The target was the regulator of nucleoside diphosphate kinase.

Target sequence: MSVKYETKLPEIFIGDKDFEQLNNIAEAATNAASDVADQLMDELERAVIVPQTKLSDEVVQMGSYVSFITSDGFDRSFQLVLPRDADVSNGKISILTPIGAALIGLSGGQTIPWKTSDGRILDLTVRTVSQVPPPWC

Starting nanobody, numbered sequentially along the chain: QVQLVESGGGLVQPGGSLRLSCAASGFTFSDYGMIWVRQAPGKGPEWIAYISKRGYKIDDDSTKGRFTISRDNAKNTLYLQMTSLKPEDTALYYCARGLQNIGTYDYRGPGTQVTVSS

In silico complex, binder last:
Amino acid sequence: MSVKYETKLPEIFIGDKDFEQLNNIAEAATNAASDVADQLMDELERAVIVPQTKLSDEVVQMGSYVSFITSDGFDRSFQLVLPRDADVSNGKISILTPIGAALIGLSGGQTIPWKTSDGRILDLTVRTVSQVPPPWC
Amino acid sequence: QVQLVESGGGLVQPGGSLRLSCAASGFTFSDYGMIWVRQAPGKGPEWIAYISKRGYKIDDDSTKGRFTISRDNAKNTLYLQMTSLKPEDTALYYCARGLQNIGTYDYRGPGTQVTVSS
């Protein structure tokens, strides 16, 4: 999601420590991840940056457990993690993925446009955000 | 030509209330987060409340629960409702246009004086 829809994009809030870390990750990303790094940089550029300790637990942060649904009914849960910690088979999705970059800074109930690999535009809606592992982990 | 003009300050007794207003002009008010900043005599400025362009509010811990920031985008006006005022709230209160980091700003008004004294 690198196309700007300024009047349609939700307002996002990113903690100042995550902001610094994510900038470093995006700047270090090259060749193989450049499109996703650009998407992440676009989100970082438009975010309201808050002190990390003032960021609500309802906001998606690095390490958050996130449940979301797409407008075609697809429902998934992931922990948002650093690229080196990614493990999709164990529910850990990298921040340097289109879904990971789209989720950062969102809160429960917010929706963002999501472009599928086949070119369709769907809505991705955050259902729940938790900063602790859910009970079934 | 950004202009921010505060009003509503004055002398009030401890425990009292005041409502500050800030009239904004010279820019598209609804495109910006806004801040109240205060500066007591002999001290540096301190950020006390932020409101995003869509109305999300963040306040400093020292004023939590006593001060409420709000905005009316149709009137280009920012507000600060102050309650349970204490002598340590005595300061010049500034309206400011926020930058990306909350608590930072590029323009501010001349301020309105709030004095809390018995």
């Amino acid at each position: 999601m690198s196309v700007k829809y300024e009047t349609k994009l939700p307002e996002i809030f990113i903690g100042d420590k995550d902001f610094e870390q994510l900038n470093n990750i995006a700047e270090a990303a090259t060749n193989a991840a450049s499109d996703v790094a650009d998407q992440l940089m676009d989100e970082l550029e438009r975010a309201v940056i808050v002190p990390q300790t003032k960021l609500s637990d309802e906001v998606v942060q690095m390490g958050s457990y996130v449940s979301f649904i797409t407008s075609d009914g697809f429902d998934r849960s992931f922990q948002l993690v650093l690229p080196r910690d990614a493990d999709v088979s164990n529910g850990k999705i990298s921040i340097l993925t289109p879904i990971g970059a789209a989720l950062i800074g969102l809160s429960g109930g917010q929706t963002i446009p999501w472009k599928t690999s086949d070119g369709r535009i769907l809505d991705l809606t955050v259902r729940t955000v938790s900063q602790v592992p859910p009970p079934w982990c | 030509q950004v202009q921010l003009v505060e009003s509503g300050g004055g002398l009030v007794q401890p425990g009292g209330s005041l409502r500050l207003s800030c009239a904004a002009s010279g820019f598209t008010f609804s495109d910006y987060g806004m801040i109240w900043v205060r500066q007591a005599p002999g001290k540096g400025p301190e950020w006390i409340a932020y409101i995003s362009k869509r109305g999300y509010k963040i306040d400093d811990d020292s004023t939590k629960g006593r001060f409420t920031i709000s905005r009316d985008n149709a009137k280009n006006t920012l507000y600060l409702q102050m309650t349970s005022l204490k002598p340590e709230d005595t300061a010049l209160y500034y309206c400011a246009r926020g930058l990306q980091n909350i608590g930072t700003y590029d323009y501010r008004g001349p301020g309105t004086q709030v004095t809390v004294s018995s």

Nothing was measured in a laboratory, and every structure and outcome below is a computed prediction.

## Mutant 1: K53D, R54K

Under K53D and R54K, both in CDR2, predicted affinity fell. The binder's Arg54 had packed against target Glu11 and hydrogen-bonded to the backbone of target Leu9, while its Lys53 only grazed Glu11. The mutant could not be placed reliably. An aspartate near Glu11 may have been repelled, but neither substitution was tested alone. The starting design remained the template, meaning the best design so far.

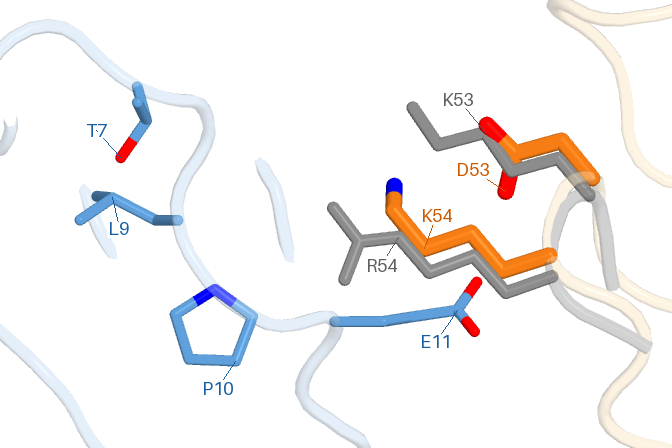
K53D and R54K near target Leu9, Pro10 and Glu11, with old side chains gray, new ones orange and target residues blue. Each close-up shows one of several predicted models, with close polar atoms joined by dashes; the description keeps to bonds found in a majority of the models.

## Mutant 2: R54G

With R54G, binding was predicted to improve greatly. The arginine's contacts gave way to a hydrogen bond from the Gly54 backbone to target Glu11, and binder Ile58 gained packing against target Lys54. Glycine has no side chain and allows unusual backbone angles, which probably let CDR2 settle closer to the target loop. This mutant became the template.

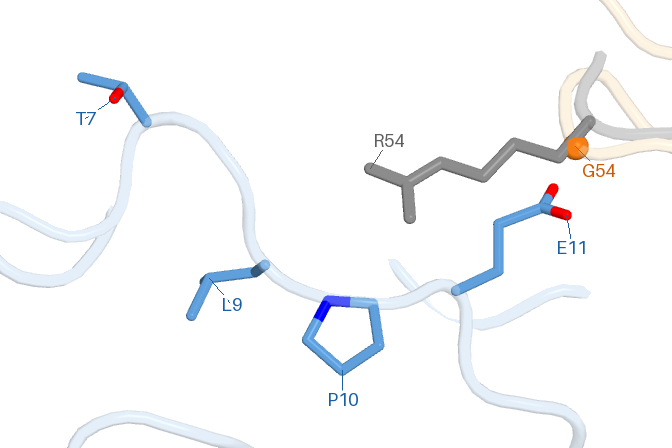
R54G beside target Thr7, Leu9, Pro10 and Glu11.

## Mutant 3: S52R, G55N, Y56K

The binder bearing S52R, G55N and Y56K was predicted to stick far worse than the template. Its Ser52 had hydrogen-bonded to target Glu11 and, with Tyr56, packed against target Phe13, whereas Gly55 had hardly met Glu11. No dependable complex emerged. Two long, charged side chains may have been poor partners for the phenylalanine ring.

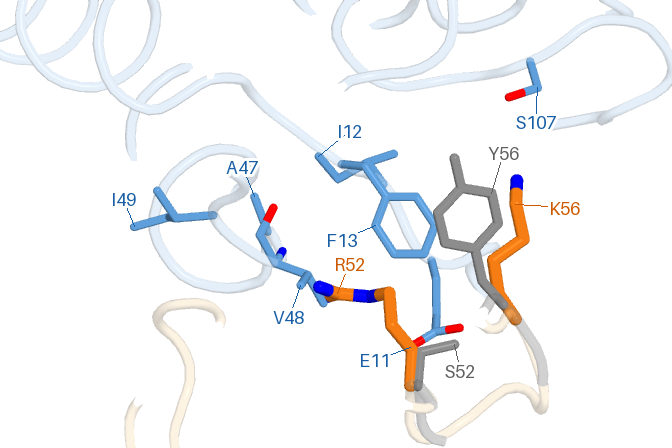
S52R and Y56K overlaid on the template's pose, near target Glu11, Phe13 and Val48.

## Mutant 4: I58V, L99K, N101F

Modelling suggested that I58V, L99K and N101F together enhanced recognition of the target. In CDR3, Phe101 kept the asparagine's contact with target Ile49 and also reached target Phe19. The shorter Val58 still met target Lys54 but lost target Val50, and binder Trp47 lost its packing against that lysine. Binder position 99 made no steady contact before or after. Extra hydrophobic burial by Phe101 was a plausible cause, though it was not isolated. All three substitutions entered the template.

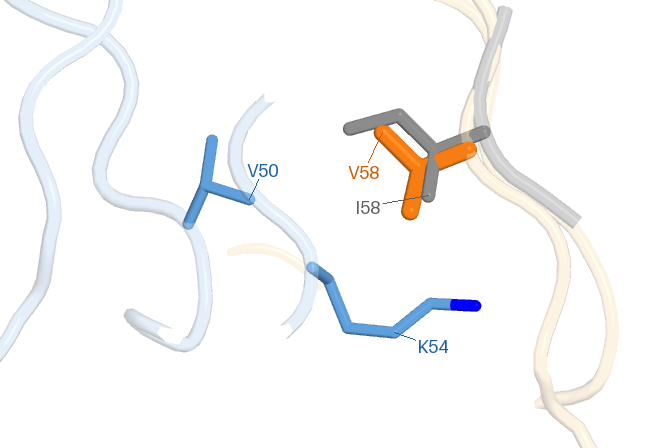
I58V beside target Val50 and Lys54.

## Mutant 5: Y56A, V58I, Q100R

Under Y56A, V58I and Q100R, computed affinity dropped sharply, and the binder's placement became uncertain. Its Gln100 had hydrogen-bonded to the backbone of target Leu44, Glu45 and Ala47, where a helix runs into a loop, and had met target Ile49 through both packing and a backbone hydrogen bond. Arginine probably could not copy the amide's geometry, although the loss of the Tyr56 ring from target Phe13 may also have mattered.

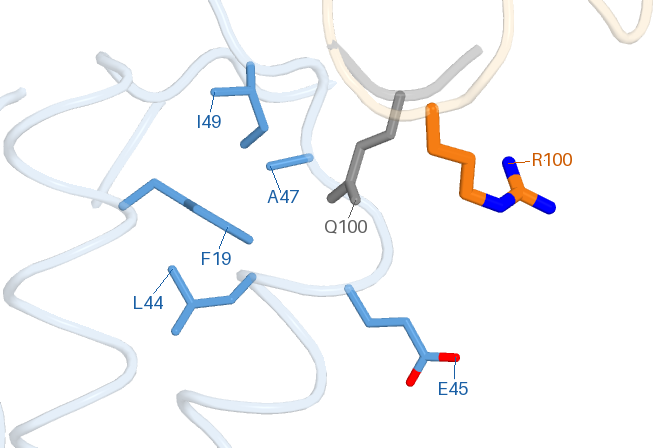
Q100R overlaid on the template's pose, among target Leu44, Glu45, Ala47 and Ile49.

## Mutant 6: S52N

With S52N alone, binding was expected to be severely compromised. Serine had bonded to target Glu11 while lying against target Phe13, and asparagine yielded no trustworthy pose. Both side chains can form hydrogen bonds, so polarity was apparently not enough. The site probably needed serine's small size as well.

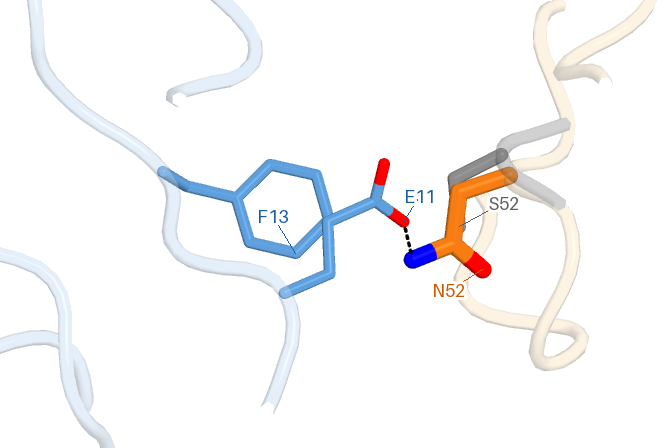
S52N beside target Glu11 and Phe13.

## Mutant 7: Y56V, Q100L

The binder carrying Y56V and Q100L was modelled as holding the target far less well than the template, with no settled pose. Leucine is close to glutamine in size but has no amide to bond with the target backbone, and valine offers target Phe13 less surface than tyrosine did. Either loss could have contributed.

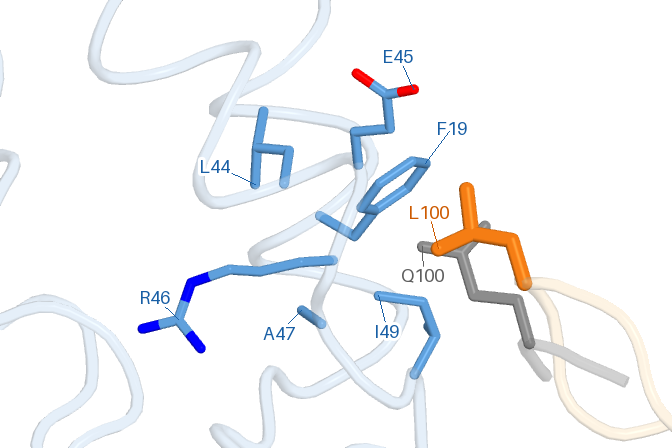
Q100L among target Phe19, Leu44, Glu45, Ala47 and Ile49.

## Mutant 8: G54D, Y56L, Q100G

The predictions suggested that G54D, Y56L and Q100G strongly hindered recognition. The new contacts could not be read with confidence. Glycine removed the side chain that had bonded to the end of the target helix, while aspartate brought a negative charge toward target Glu11, so both CDR3 and CDR2 may have suffered.

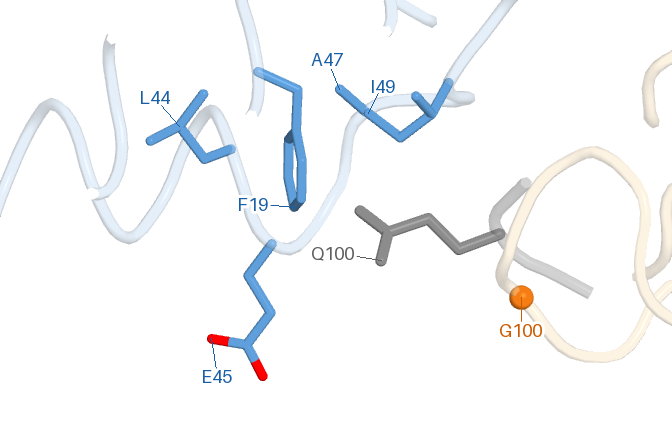
Q100G overlaid on the template's pose, near target Leu44, Glu45, Ala47 and Ile49.

## Mutant 9: G54D, Y56L, F101N

Under G54D, Y56L and F101N, predicted affinity fell steeply, even with Gln100 intact. Binder Asp54 kept the backbone hydrogen bond to target Glu11 and added another bond and some packing, but it set two negative charges close together. Leu56 still lay against target Phe13, while Asn101 kept target Ile49 and lost Phe19. Repulsion and reduced hydrophobic contact may have outweighed the added interactions.

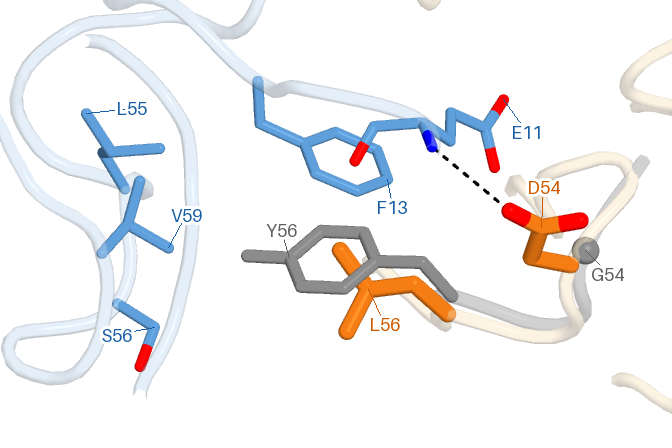
G54D and Y56L near target Glu11 and Phe13.

## Mutant 10: Q100Y

If Q100Y were made, the prediction indicated, binding would be badly impaired. No reliable arrangement replaced the glutamine's bonds to target Leu44, Glu45 and Ala47. This single substitution showed that position 100 mattered in its own right, probably because a rigid ring could not reach the backbone groups that a slender amide had engaged.

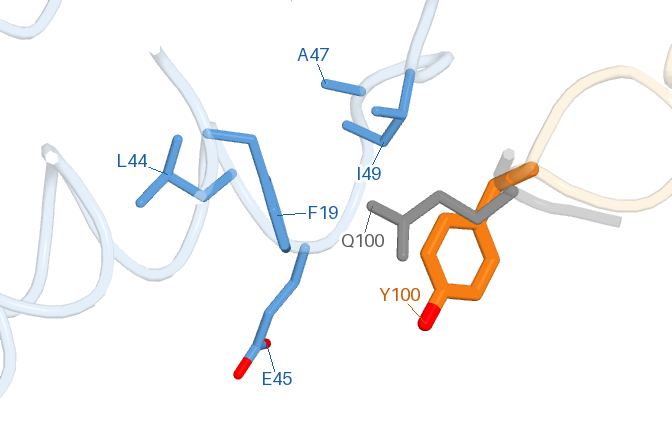
Q100Y among target Phe19, Leu44, Glu45, Ala47 and Ile49.

## Mutant 11: K53H, V58Y, I102F

The binder bearing K53H, V58Y and I102F was predicted to adhere much more weakly than the template, and its position was unresolved. In the template, Lys53 had rested on target Glu11 and Val58 on target Lys54. Binder Ile102 had paired its backbone with target Ile49 while covering target Val50 and Pro51. A bulky Phe102 might have disturbed that pairing, but the three effects could not be separated.

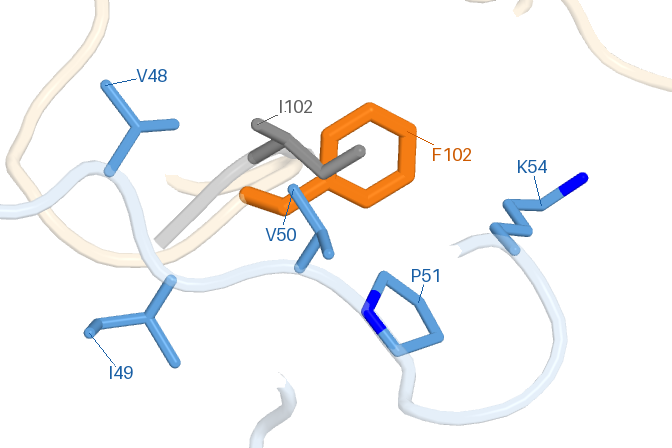
I102F beside target Ile49, Val50 and Pro51.

## Mutant 12: G54R

Modelling suggested that G54R, a return to the starting residue, greatly hindered recognition. The backbone hydrogen bond to target Glu11 disappeared, and the arginine only brushed target Pro10 and Glu11. This mirrored mutant 2 and supported the inference that a close backbone approach was worth more here than a potentially complementary charge.

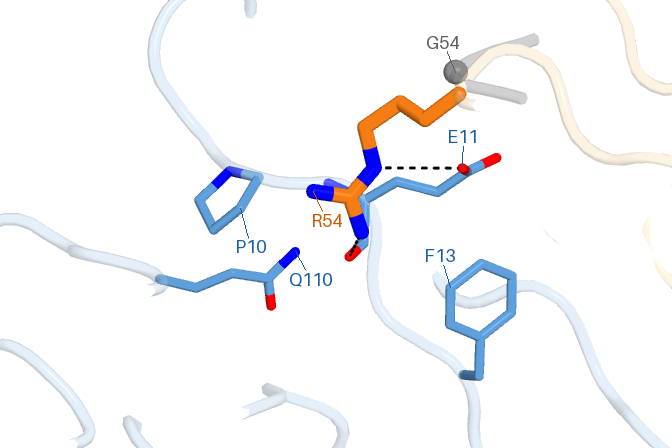
G54R near target Pro10, Glu11 and Phe13.

## Mutant 13: Y56M, I102V

Under Y56M and I102V, computed affinity rose. Met56 lay against target Phe13 as tyrosine had, and Val102 kept both the backbone bond to target Ile49 and the packing against target Val50 and Pro51. The unchanged contacts did not explain the gain, although a flexible methionine or a more compact valine may have fitted more comfortably. Both substitutions were carried into the template.

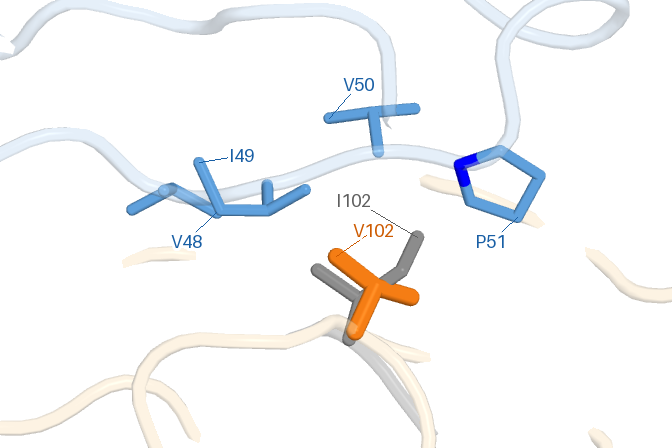
I102V alongside target Val48, Ile49, Val50 and Pro51.

## Mutant 14: Q100F

With Q100F, binding was expected to weaken greatly. Phe100 retained the backbone-to-backbone bond with target Ile49, but lost the packing there and the hydrogen bonds to target Leu44, Glu45 and Ala47. Because the main-chain pairing survived, the loss pointed to the glutamine side chain itself as an anchor.

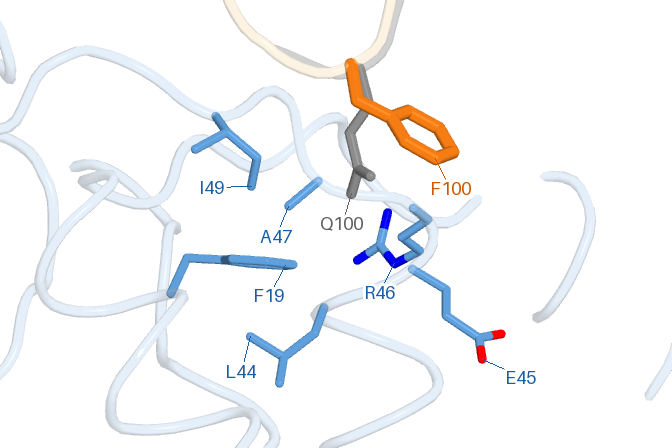
Q100F among target Phe19, Leu44, Glu45, Ala47 and Ile49.

## Mutant 15: M56R, Q100G, F101N

The binder carrying M56R, Q100G and F101N was computed to stick far worse than the template, and no credible complex was found. The mutant put a charge where methionine had met target Phe13, removed the glutamine amide, and gave up the ring that had reached target Phe19. Any of these could have contributed.

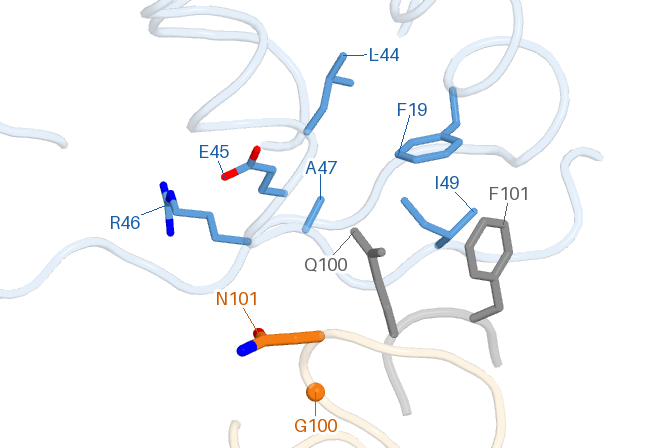
Q100G and F101N overlaid on the template's pose, near target Phe19, Leu44, Glu45 and Ile49.

## Mutant 16: Y50W, V58Y, F101Y

The predictions suggested that Y50W, V58Y and F101Y hindered recognition. Binder Trp50 still met target Val48, and Tyr101 still met target Phe19 and Ile49. Tyr58 reached target Phe13 and Val50 in addition to Lys54, and binder Lys53 gained a backbone hydrogen bond to target Glu11. These contacts did not account for the decline, a reminder that touching more of a target need not mean fitting it better.

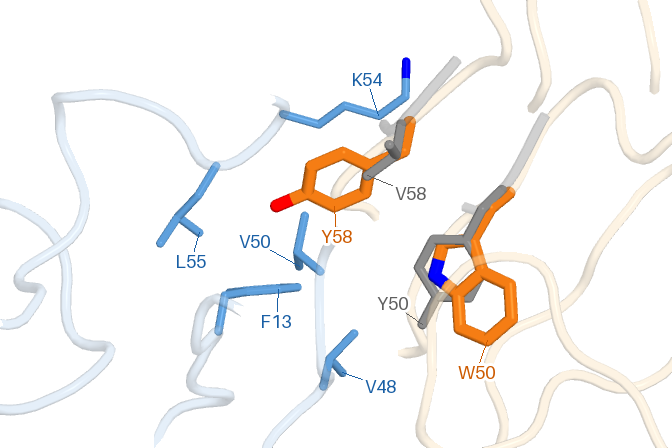
Y50W and V58Y near target Phe13, Val48, Val50 and Lys54.

## Mutant 17: S52R, G54A

Under S52R and G54A, predicted affinity moved sharply downward, leaving no well-defined pose. Both original residues had hydrogen-bonded to target Glu11, and both replacements were larger. Crowding was a reasonable inference, consistent with every other enlargement of Ser52 or Gly54.

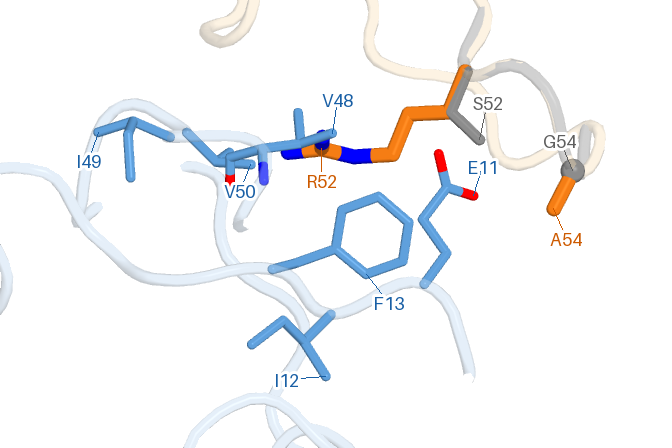
S52R and G54A overlaid on the template's pose, near target Glu11, Ile12 and Phe13.

## The final design and the target's preferences

The best design was mutant 13, which carried R54G, Y56M, I58V, L99K, N101F and I102V. It was predicted to bind far better than the start, and its interface was modelled with confidence.

Final sequence: QVQLVESGGGLVQPGGSLRLSCAASGFTFSDYGMIWVRQAPGKGPEWIAYISKGGMKVDDDSTKGRFTISRDNAKNTLYLQMTSLKPEDTALYYCARGKQFVGTYDYRGPGTQVTVSS

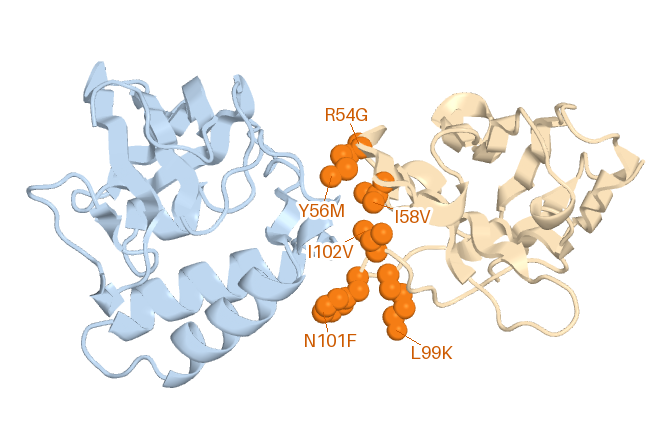
The whole final complex, with the target pale blue, the binder pale orange and side chains that differ from the start as orange spheres.

In CDR3, the predictions favored glutamine at position 100, bonding to the backbone of target Leu44, Glu45 and Ala47. Beside it they favored hydrophobic residues, with Phe101 against target Phe19 and Ile49 and a compact Val102 against target Val50 and Pro51, although each arrived with other substitutions. The backbone at binder positions 100 and 102 paired with the target strand at Ile49.

In CDR2, they favored small residues facing target Glu11, namely serine at 52 and glycine at 54. Methionine or tyrosine at 56 covered target Phe13, and Tyr50 covered target Val48. Target Lys54 was held by packing from Val58, a backbone hydrogen bond from Asp59 and a salt bridge from framework Asp61, though the aspartates were never varied.

The predictions argued most clearly against replacing Gln100 or enlarging Ser52 or Gly54. Less directly, from combined substitutions, they disfavored acidic residues near target Glu11, positive charge at binder position 56, and aromatic bulk at binder positions 58 and 102.